# Designing a nanobody against GrpE

The target is the bacterial protein GrpE: MAIKNRKKQEKSSAADADQKVRELEENWKRALADYRNLEKRIESQQQAFVRLANAALIDKLLSILDDLERAASHLKDDGLNLVIGKLNGVLDSEGVKAIKSEGEAFNPETMDCTEMVNGPKNAVTETVLKGYTLNDHVIRPAKVKVGNGQAIRS

The starting nanobody, numbered sequentially along its chain: QVQLVESGGGLVQAGGSLRLSCTASGRTFSIAAMAWFRQAPGKERDRVSAISISGGATWYHDSVKGRFTISRDNAKNTVYLQMNSLKPEDTAVYYCAARPRRIPGVITTWRYWGQGTQVTVSS

Folding the sequences together gives this model.
């Protein structure tokens, strides 16, 4: 009786140990996979952060660029236009691109509609404020007027 | 800050209609562009329709143009998607999303999302 119970207990204990080892190996592999996935997420988040680090400064510069462009349209000065061109070149080199809006179809990802006007339905008839992307992320949507589908009378 | 709750999903036969509603809590609804997205099993989430802050400008994915109509009622903080002539291909989880008015220095994106409502179109 005691010998048979001890042998049964030993066989059951060996099976439990084998099962425990397999469980620990599975847990260890899962922990490694989770760690590797976390590493990839951290690297991706760091790259995204670096690409957008200048967003606040660039946004302030865009308001100045708006004012310069308004002044240029009134002054018609070649020297001012050259300076604006150089500023646009610097912004482009930092990944800042103007959103194409004039004459385009309304795009809710990149544009805000400020007013509906007579014109082709859902077409941008006027850009009120230029929009910009930084590395393909919208930092300022274009403010546009959008056609309501009614004809423009001449 | 903003909570979006979708309703109106369900099972419908091909050719039928459903009207989805999305109710927003919070003051930002009246200053946010709204959109409906959908995600079919095994596919990425796609934009279905969007509506401007004022409700005047709308956008539709080509696959739903002429069949779906987006509208909003700012007094009820609700955006609607009227879905007519439904096809089995329209089967998906439909999500409501909000893009608030931009904040200087912050990228503009669909920041707030609902939990989704299932639409199933049987043939």
């Amino acid at each position: 009786m005691a010998i048979k119970n001890r042998k049964k207990q030993e066989k059951s204990s060996a099976a439990d140990a084998d099962q425990k080892v397999r469980e620990l190996e599975e847990n260890w592999k899962r922990a490694l996979a989770d760690y590797r996935n976390l590493e990839k997420r951290i690297e991706s988040q760091q790259q995204a952060f670096v690409r957008l680090a200048n967003a606040a400064l660039i946004d302030k510069l865009l308001s100045i660029l708006d004012d310069l462009e308004r002044a240029a349209s009134h002054l018609k000065d070649d020297g001012l236009n050259l300076v604006i061109g150089k500023l646009n070149g610097v912004l482009d080199s930092e990944g800042v691109k103007a959103i194409k809006s004039e004459g385009e179809a309304f795009n809710p990802e990149t544009m805000d509609c400020t007013e509906m006007v007579n014109g082709p339905k859902n077409a941008v008839t006027e850009t009120v404020l230029k929009g910009y992307t930084l590395n393909d992320h919208v930092i300022r949507p274009a403010k546009v007027k959008v056609g309501n589908g009614q004809a423009i009378r001449s | 800050q903003v909570q979006l709750v979708e309703s109106g999903g369900g099972l419908v036969q091909a050719g039928g209609s459903l009207r989805l509603s999305c109710t927003a809590s919070g003051r930002t609804f009246s200053i946010a562009a709204m959109a409906w997205f959908r995600q079919a099993p095994g596919k990425e989430r796609d934009r279905v329709s969007a509506i401007s802050i004022s409700g005047g400008a709308t956008w539709y994915h080509d696959s739903v143009k002429g069949r779906f109509t987006i509208s909003r009622d700012n007094a009820k903080n609700t955006v609607y998607l009227q879905m007519n002539s439904l096809k089995p291909e329209d089967t998906a989880v439909y999500y409501c999303a909000a893009r608030p008015r931009r904040i200087p220095g912050v990228i503009t994106t669909w920041r707030y999302w609902g939990q989704g409502t299932q639409v199933t179109v049987s043939s």

Every structure and outcome here is computed, and none is measured.

## The CDR3 edge

Can you tell me whether changing the binder's Ile107 to Tyr improves or worsens binding?

Prediction: It worsens it. Both side chains rest against the target's His137 and Ile139, so the larger, more polar Tyr finds no new partner. Its hydroxyl may be poorly accommodated. The starting nanobody remains the working design.

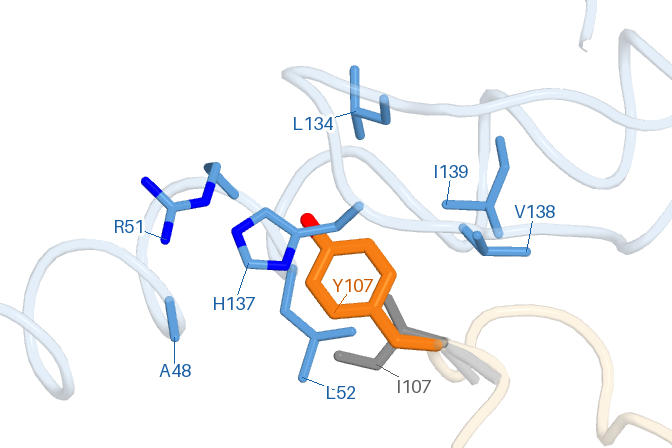
Ile107 to Tyr, with the old side chain gray, the new one orange, and target residues including His137 and Ile139 blue. Each close-up shows one of several predicted models, with close polar atoms joined by dashes; a bond that most other predictions lack is treated as absent in the text.

## The CDR2 face

Could Thr58 to Met give the binder a tighter hold?

Prediction: No, a looser hold. Either residue hydrogen-bonds through its backbone to the target's Asn122. Elsewhere, the binder's Arg102 is no longer close to the like charge of target Arg140. Neither observation explains the loss.

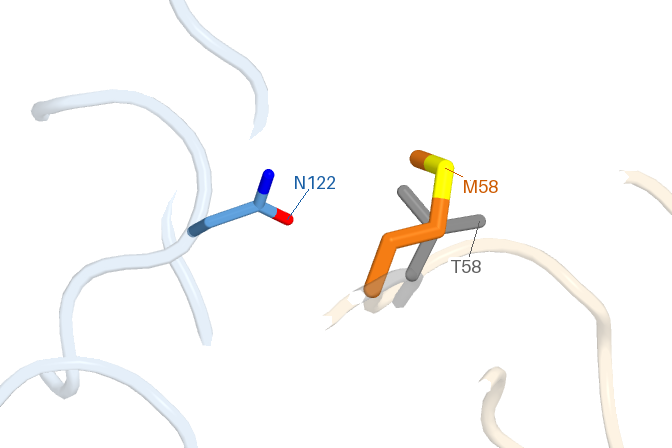
Thr58 to Met beside the target's Asn122.

Would Ala57 to Tyr hurt the binder's grip?

Prediction: Yes, it would weaken binding greatly. Ala57 nestles against the target's Phe106, Cys113 and Val146, whereas the Tyr candidate cannot be placed reliably. This hydrophobic patch probably lacks room for a large, rigid ring.

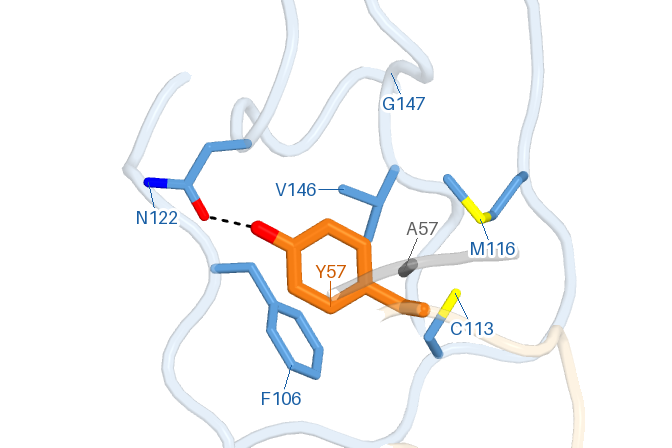
Ala57 to Tyr among the target's Phe106, Cys113 and Val146.

Is it true that Gly56 to Tyr in the binder would impair recognition?

Prediction: True, and severely. Gly56 only grazes the target's Met116, and with Tyr no dependable binding arrangement emerges. The loop may need glycine's small size or backbone freedom here.

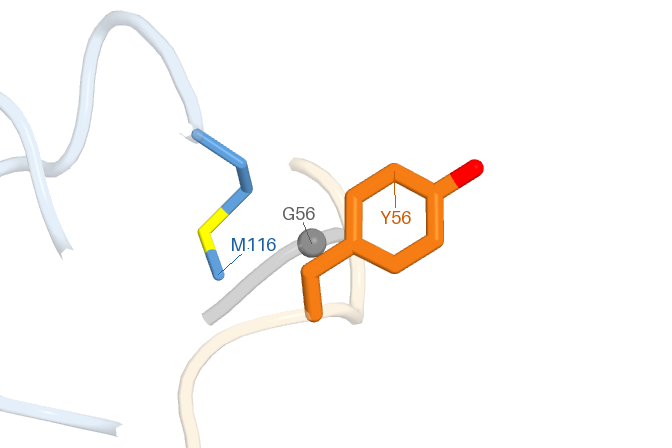
Gly56 to Tyr near the target's Met116.

## Across CDR2 and CDR3

How do Gly56 to Met and Arg102 to Leu together alter the way the binder recognises the target?

Prediction: Recognition worsens sharply. In the working design, Gly56 brushes target Met116, while Arg102 in CDR3 forms a salt bridge with target Asp59 and lies against Arg140 and Pro141. This candidate has no trustworthy placement. Leu cannot form that bridge and Met may disturb CDR2, but their effects cannot be separated.

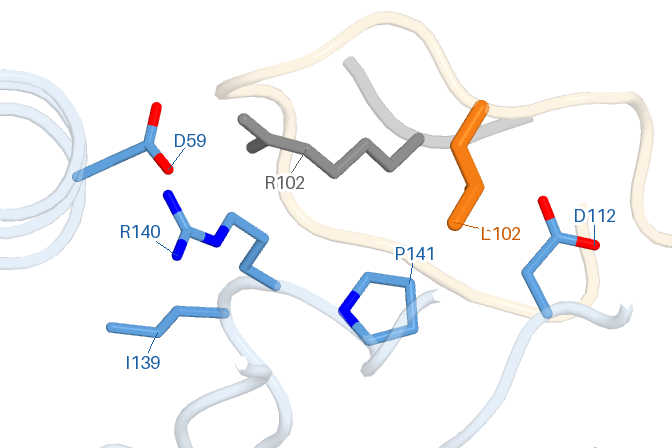
Arg102 to Leu with the target's Asp59, Arg140 and Pro141.

In which direction does the binder's Ala50 to Phe shift affinity?

Prediction: Steeply downward. Ala50 in CDR2 sits against the target's Pro108, and with Phe the binder's position becomes uncertain. A gap that suits a methyl group is probably too narrow for a phenyl ring.

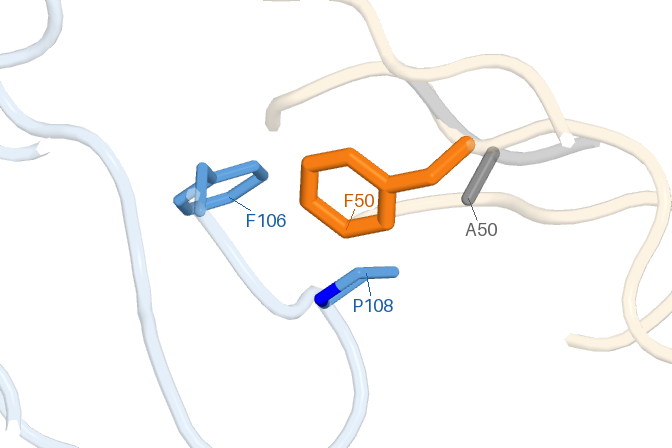
Ala50 to Phe beside the target's Phe106 and Pro108.

Does Pro104 to His in the binder improve or worsen binding?

Prediction: It worsens it. Pro104 in CDR3 scarcely reaches the target's Asp59, while His hydrogen-bonds to it. The new bond may be worth less than proline's restraint on the shape of the loop.

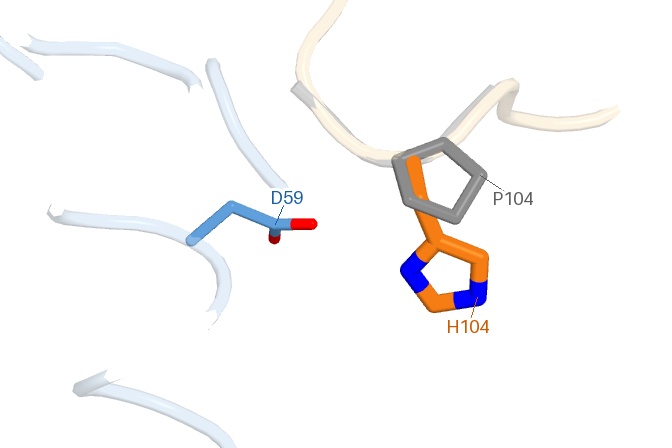
Pro104 to His near the target's Asp59.

Could Arg102 to Gln tighten the binder's hold?

Prediction: No, the hold loosens. Gln still lies against the target's Arg140 and Pro141 and gains a hydrogen bond to the Ile139 backbone, but the salt bridge with Asp59 disappears. Engaging that acidic target residue seems to matter more than removing a positive charge near Arg140.

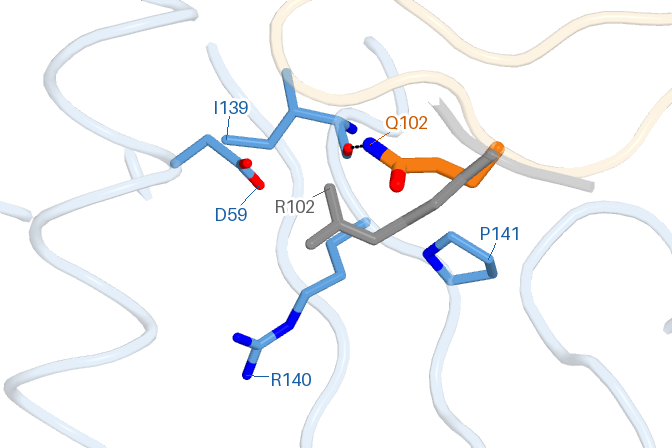
Arg102 to Gln with the target's Asp59, Ile139, Arg140 and Pro141.

Would Gly55 to Phe hurt the binder's grip?

Prediction: No, it would improve it. Gly55 in CDR2 has no lasting contact, whereas Phe lies across the target's Cys113, Thr114 and Glu115, probably burying surface that was unused. The binder also gains hydrogen bonds from framework Arg47 to target Asn107 and from Thr58 to target Asn122. This candidate becomes the working design.

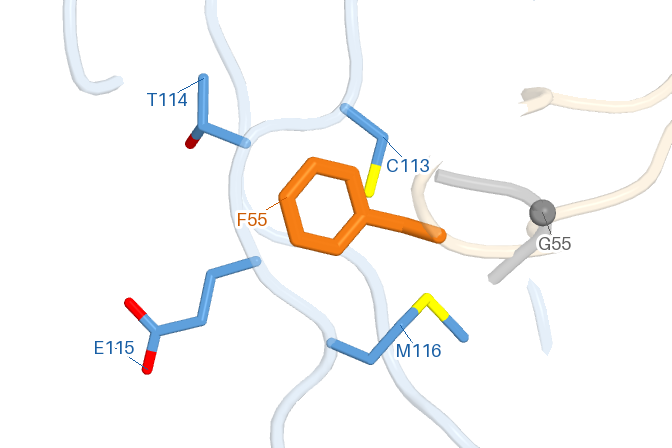
Gly55 to Phe with the target's Cys113, Thr114, Glu115 and Met116.

Is it true that the binder's Ser52 to Asp and Val106 to Gln would together impair recognition?

Prediction: Not true; recognition would improve. In CDR2, Asp52 keeps serine's contact with target Phe106 and adds Cys113. In CDR3, Val106 skims target Ile139, and Gln skims Val138 as well, while the binder's Ile107 loses its contact with Ile139. A closer fit at 52 may contribute, but neither substitution is tested alone. Both join the working design.

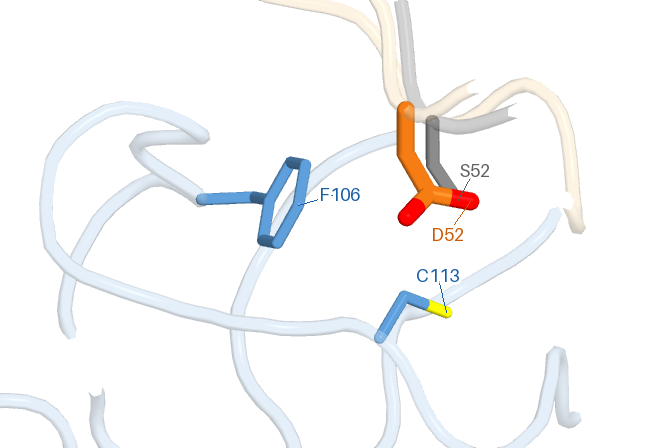
Ser52 to Asp beside the target's Phe106 and Cys113.

How does Arg99 to Phe alter the binder's recognition of the target?

Prediction: Recognition becomes far worse. Arg99 in CDR3 hydrogen-bonds to the target backbone at Pro108 and Met111, forms a salt bridge with Asp112 and leans on Glu109. Phe keeps only the Glu109 contact, as its ring offers neither charge nor hydrogen-bond donors.

Elsewhere in the binder, Arg102 trades its bridge with target Asp59 for a bond to the Glu109 backbone, and Asp52 and Trp59 lose packing. New contacts from the binder's Trp110 apparently cannot compensate.

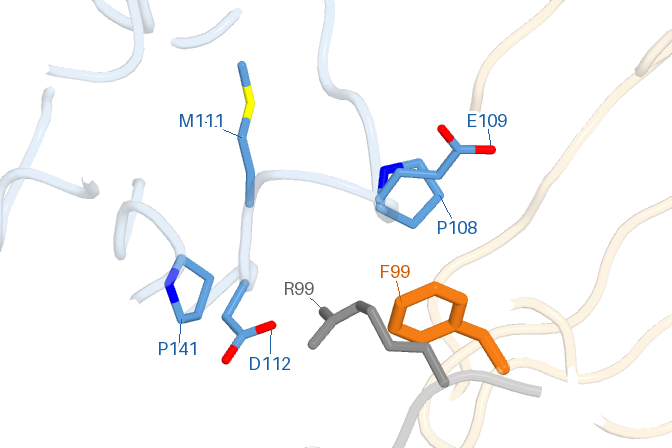
Arg99 to Phe with the target's Pro108, Glu109, Met111 and Asp112.

In which direction do the binder's Ala57 to Leu and Arg102 to Tyr together shift affinity?

Prediction: Neither; affinity is likely about the same. Ala57 now touches target Phe106 and Val146, and Leu adds Cys113 and Met116. Tyr102 keeps arginine's packing and replaces the salt bridge to target Asp59 with a hydrogen bond. The binder's Ala33, Trp59 and Ile107 gain contacts while Arg47, Asp52 and Phe55 lose some, so the effects may cancel. Neither substitution is kept.

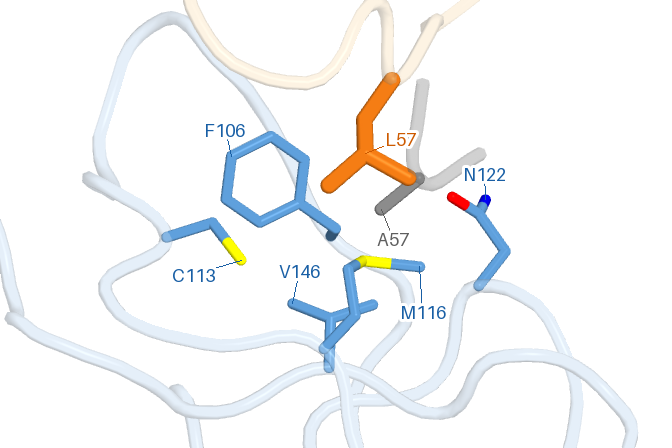
Ala57 to Leu among the target's Phe106, Cys113, Met116 and Val146.

Can you tell me whether the binder's Ile107 to Phe improves or worsens binding?

Prediction: Neither; it looks neutral. Ile107 rests on target His137, and Phe also reaches Ala55, Leu134 and Ile139 without evident benefit. The earlier loss with Tyr might therefore reflect its hydroxyl, although the working design has changed since. Ile107 stays.

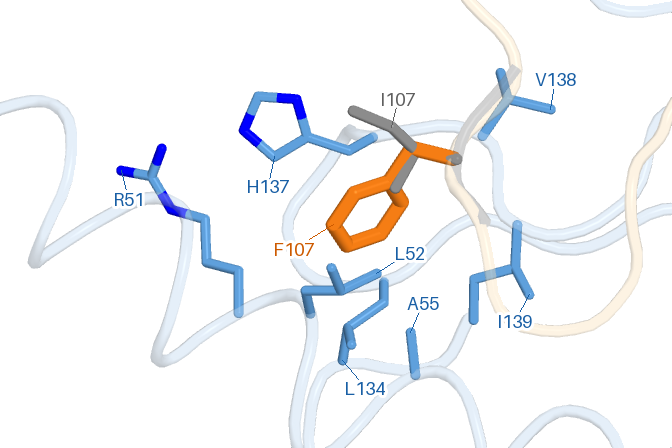
Ile107 to Phe with the target's Ala55, Leu134, His137 and Ile139.

Could Ala57 to Leu with Gln106 to Val give the binder a tighter hold?

Prediction: No, the hold stays similar. Leu again adds target Cys113 and Met116, while the restored Val only brushes target Ile139. The surrounding gains and losses match those of the previous Leu57 candidate, suggesting that Leu shifts its neighbours as it fills the patch. The working design is unchanged.

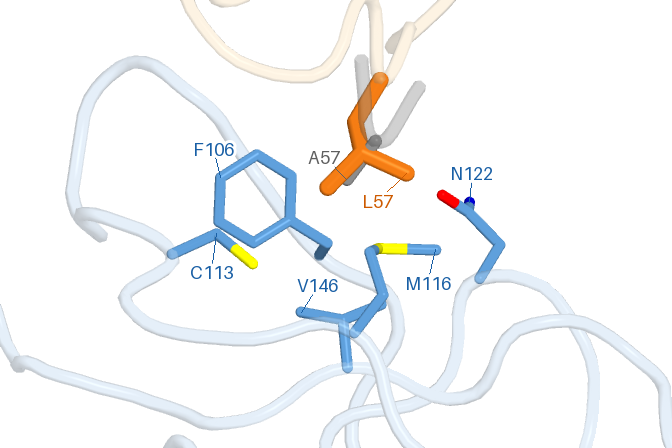
Ala57 to Leu with the target's Phe106, Cys113, Met116 and Asn122.

## CDR2 near the target's Val146 and Asn122

Would Ala57 to Pro hurt the binder's grip?

Prediction: No, it would improve it. Pro keeps target Phe106 and Val146 and adds Cys113 and Met116, without the losses that accompany Leu. The binder's Asp52 also gains a hydrogen bond to the target's Cys113 backbone, despite approaching the like charge of Asp112. The compact ring may fill the patch while steadying the loop. Pro57 enters the working design.

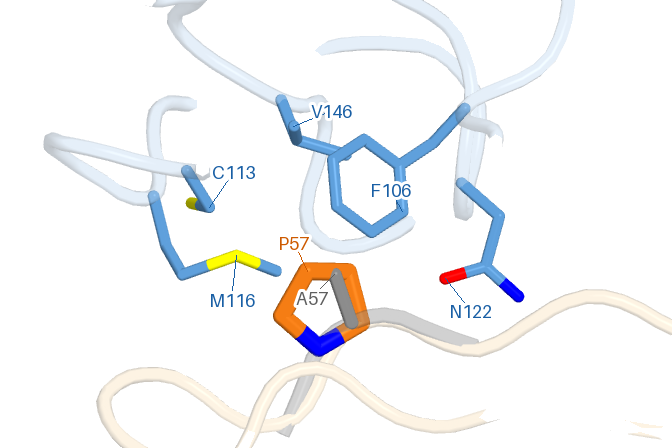
Ala57 to Pro among the target's Phe106, Cys113, Met116 and Val146.

Is it true that Thr58 to Ala in the binder would impair recognition?

Prediction: Not true; recognition stays about steady. Ala loses threonine's side-chain hydrogen bond to target Asn122 but keeps the backbone bond, which suggests that the hydroxyl adds little. Thr58 is retained.

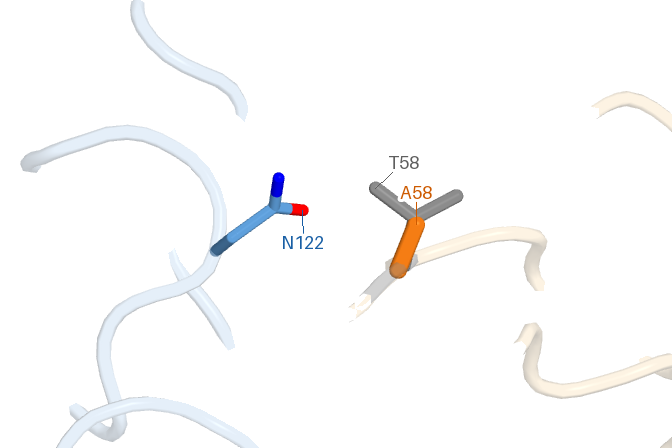
Thr58 to Ala beside the target's Asn122.

## The whole interface

The best design carries Ser52 to Asp, Gly55 to Phe, Ala57 to Pro and Val106 to Gln. It is predicted to bind far better than the starting nanobody, with a confidently modelled interface.

Its sequence: QVQLVESGGGLVQAGGSLRLSCTASGRTFSIAAMAWFRQAPGKERDRVSAIDISFGPTWYHDSVKGRFTISRDNAKNTVYLQMNSLKPEDTAVYYCAARPRRIPGQITTWRYWGQGTQVTVSS

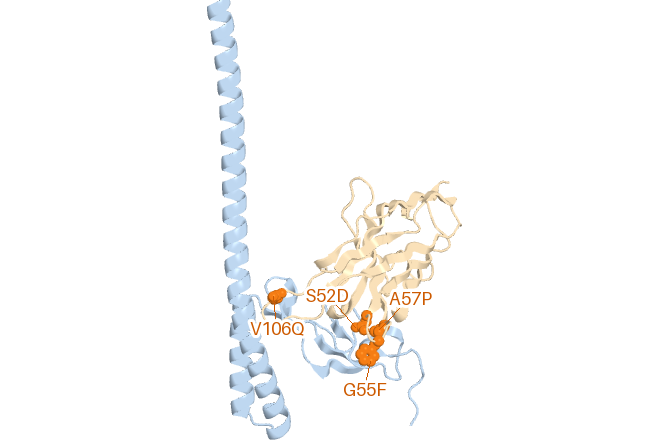
The final complex, with GrpE pale blue, the binder pale orange and the substituted side chains as orange spheres.

In the binder's CDR2, the predictions favor close packing on the target's Phe106, Cys113 to Met116, and Val146. That means an aromatic ring at 55 and a compact Pro at 57, with Ala50 and Gly56 left small. Position 58 appears to work mainly through its backbone and accepts Thr or Ala. Asp52 and CDR3's Gln106 are supported only as a pair.

Elsewhere, the predictions favor polar anchors. The clearest is Arg99, which engages target Asp112 and the nearby backbone. Position 102 appears to need a side chain that bonds to target Asp59, as Arg does. The binder's Arg47 and Thr108, never varied, supply a salt bridge to target Glu109 and a backbone bond to target Val138, respectively. Position 107 accepts hydrophobic Ile or Phe, and 104 prefers Pro to His.

The predictions argue against bulk at binder positions 50 and 56, Tyr at 57 or 107, Met at 58, and trading Arg99 for a nonpolar ring. Added contacts alone are a poor guide, since several candidates gain them with no predicted improvement in binding.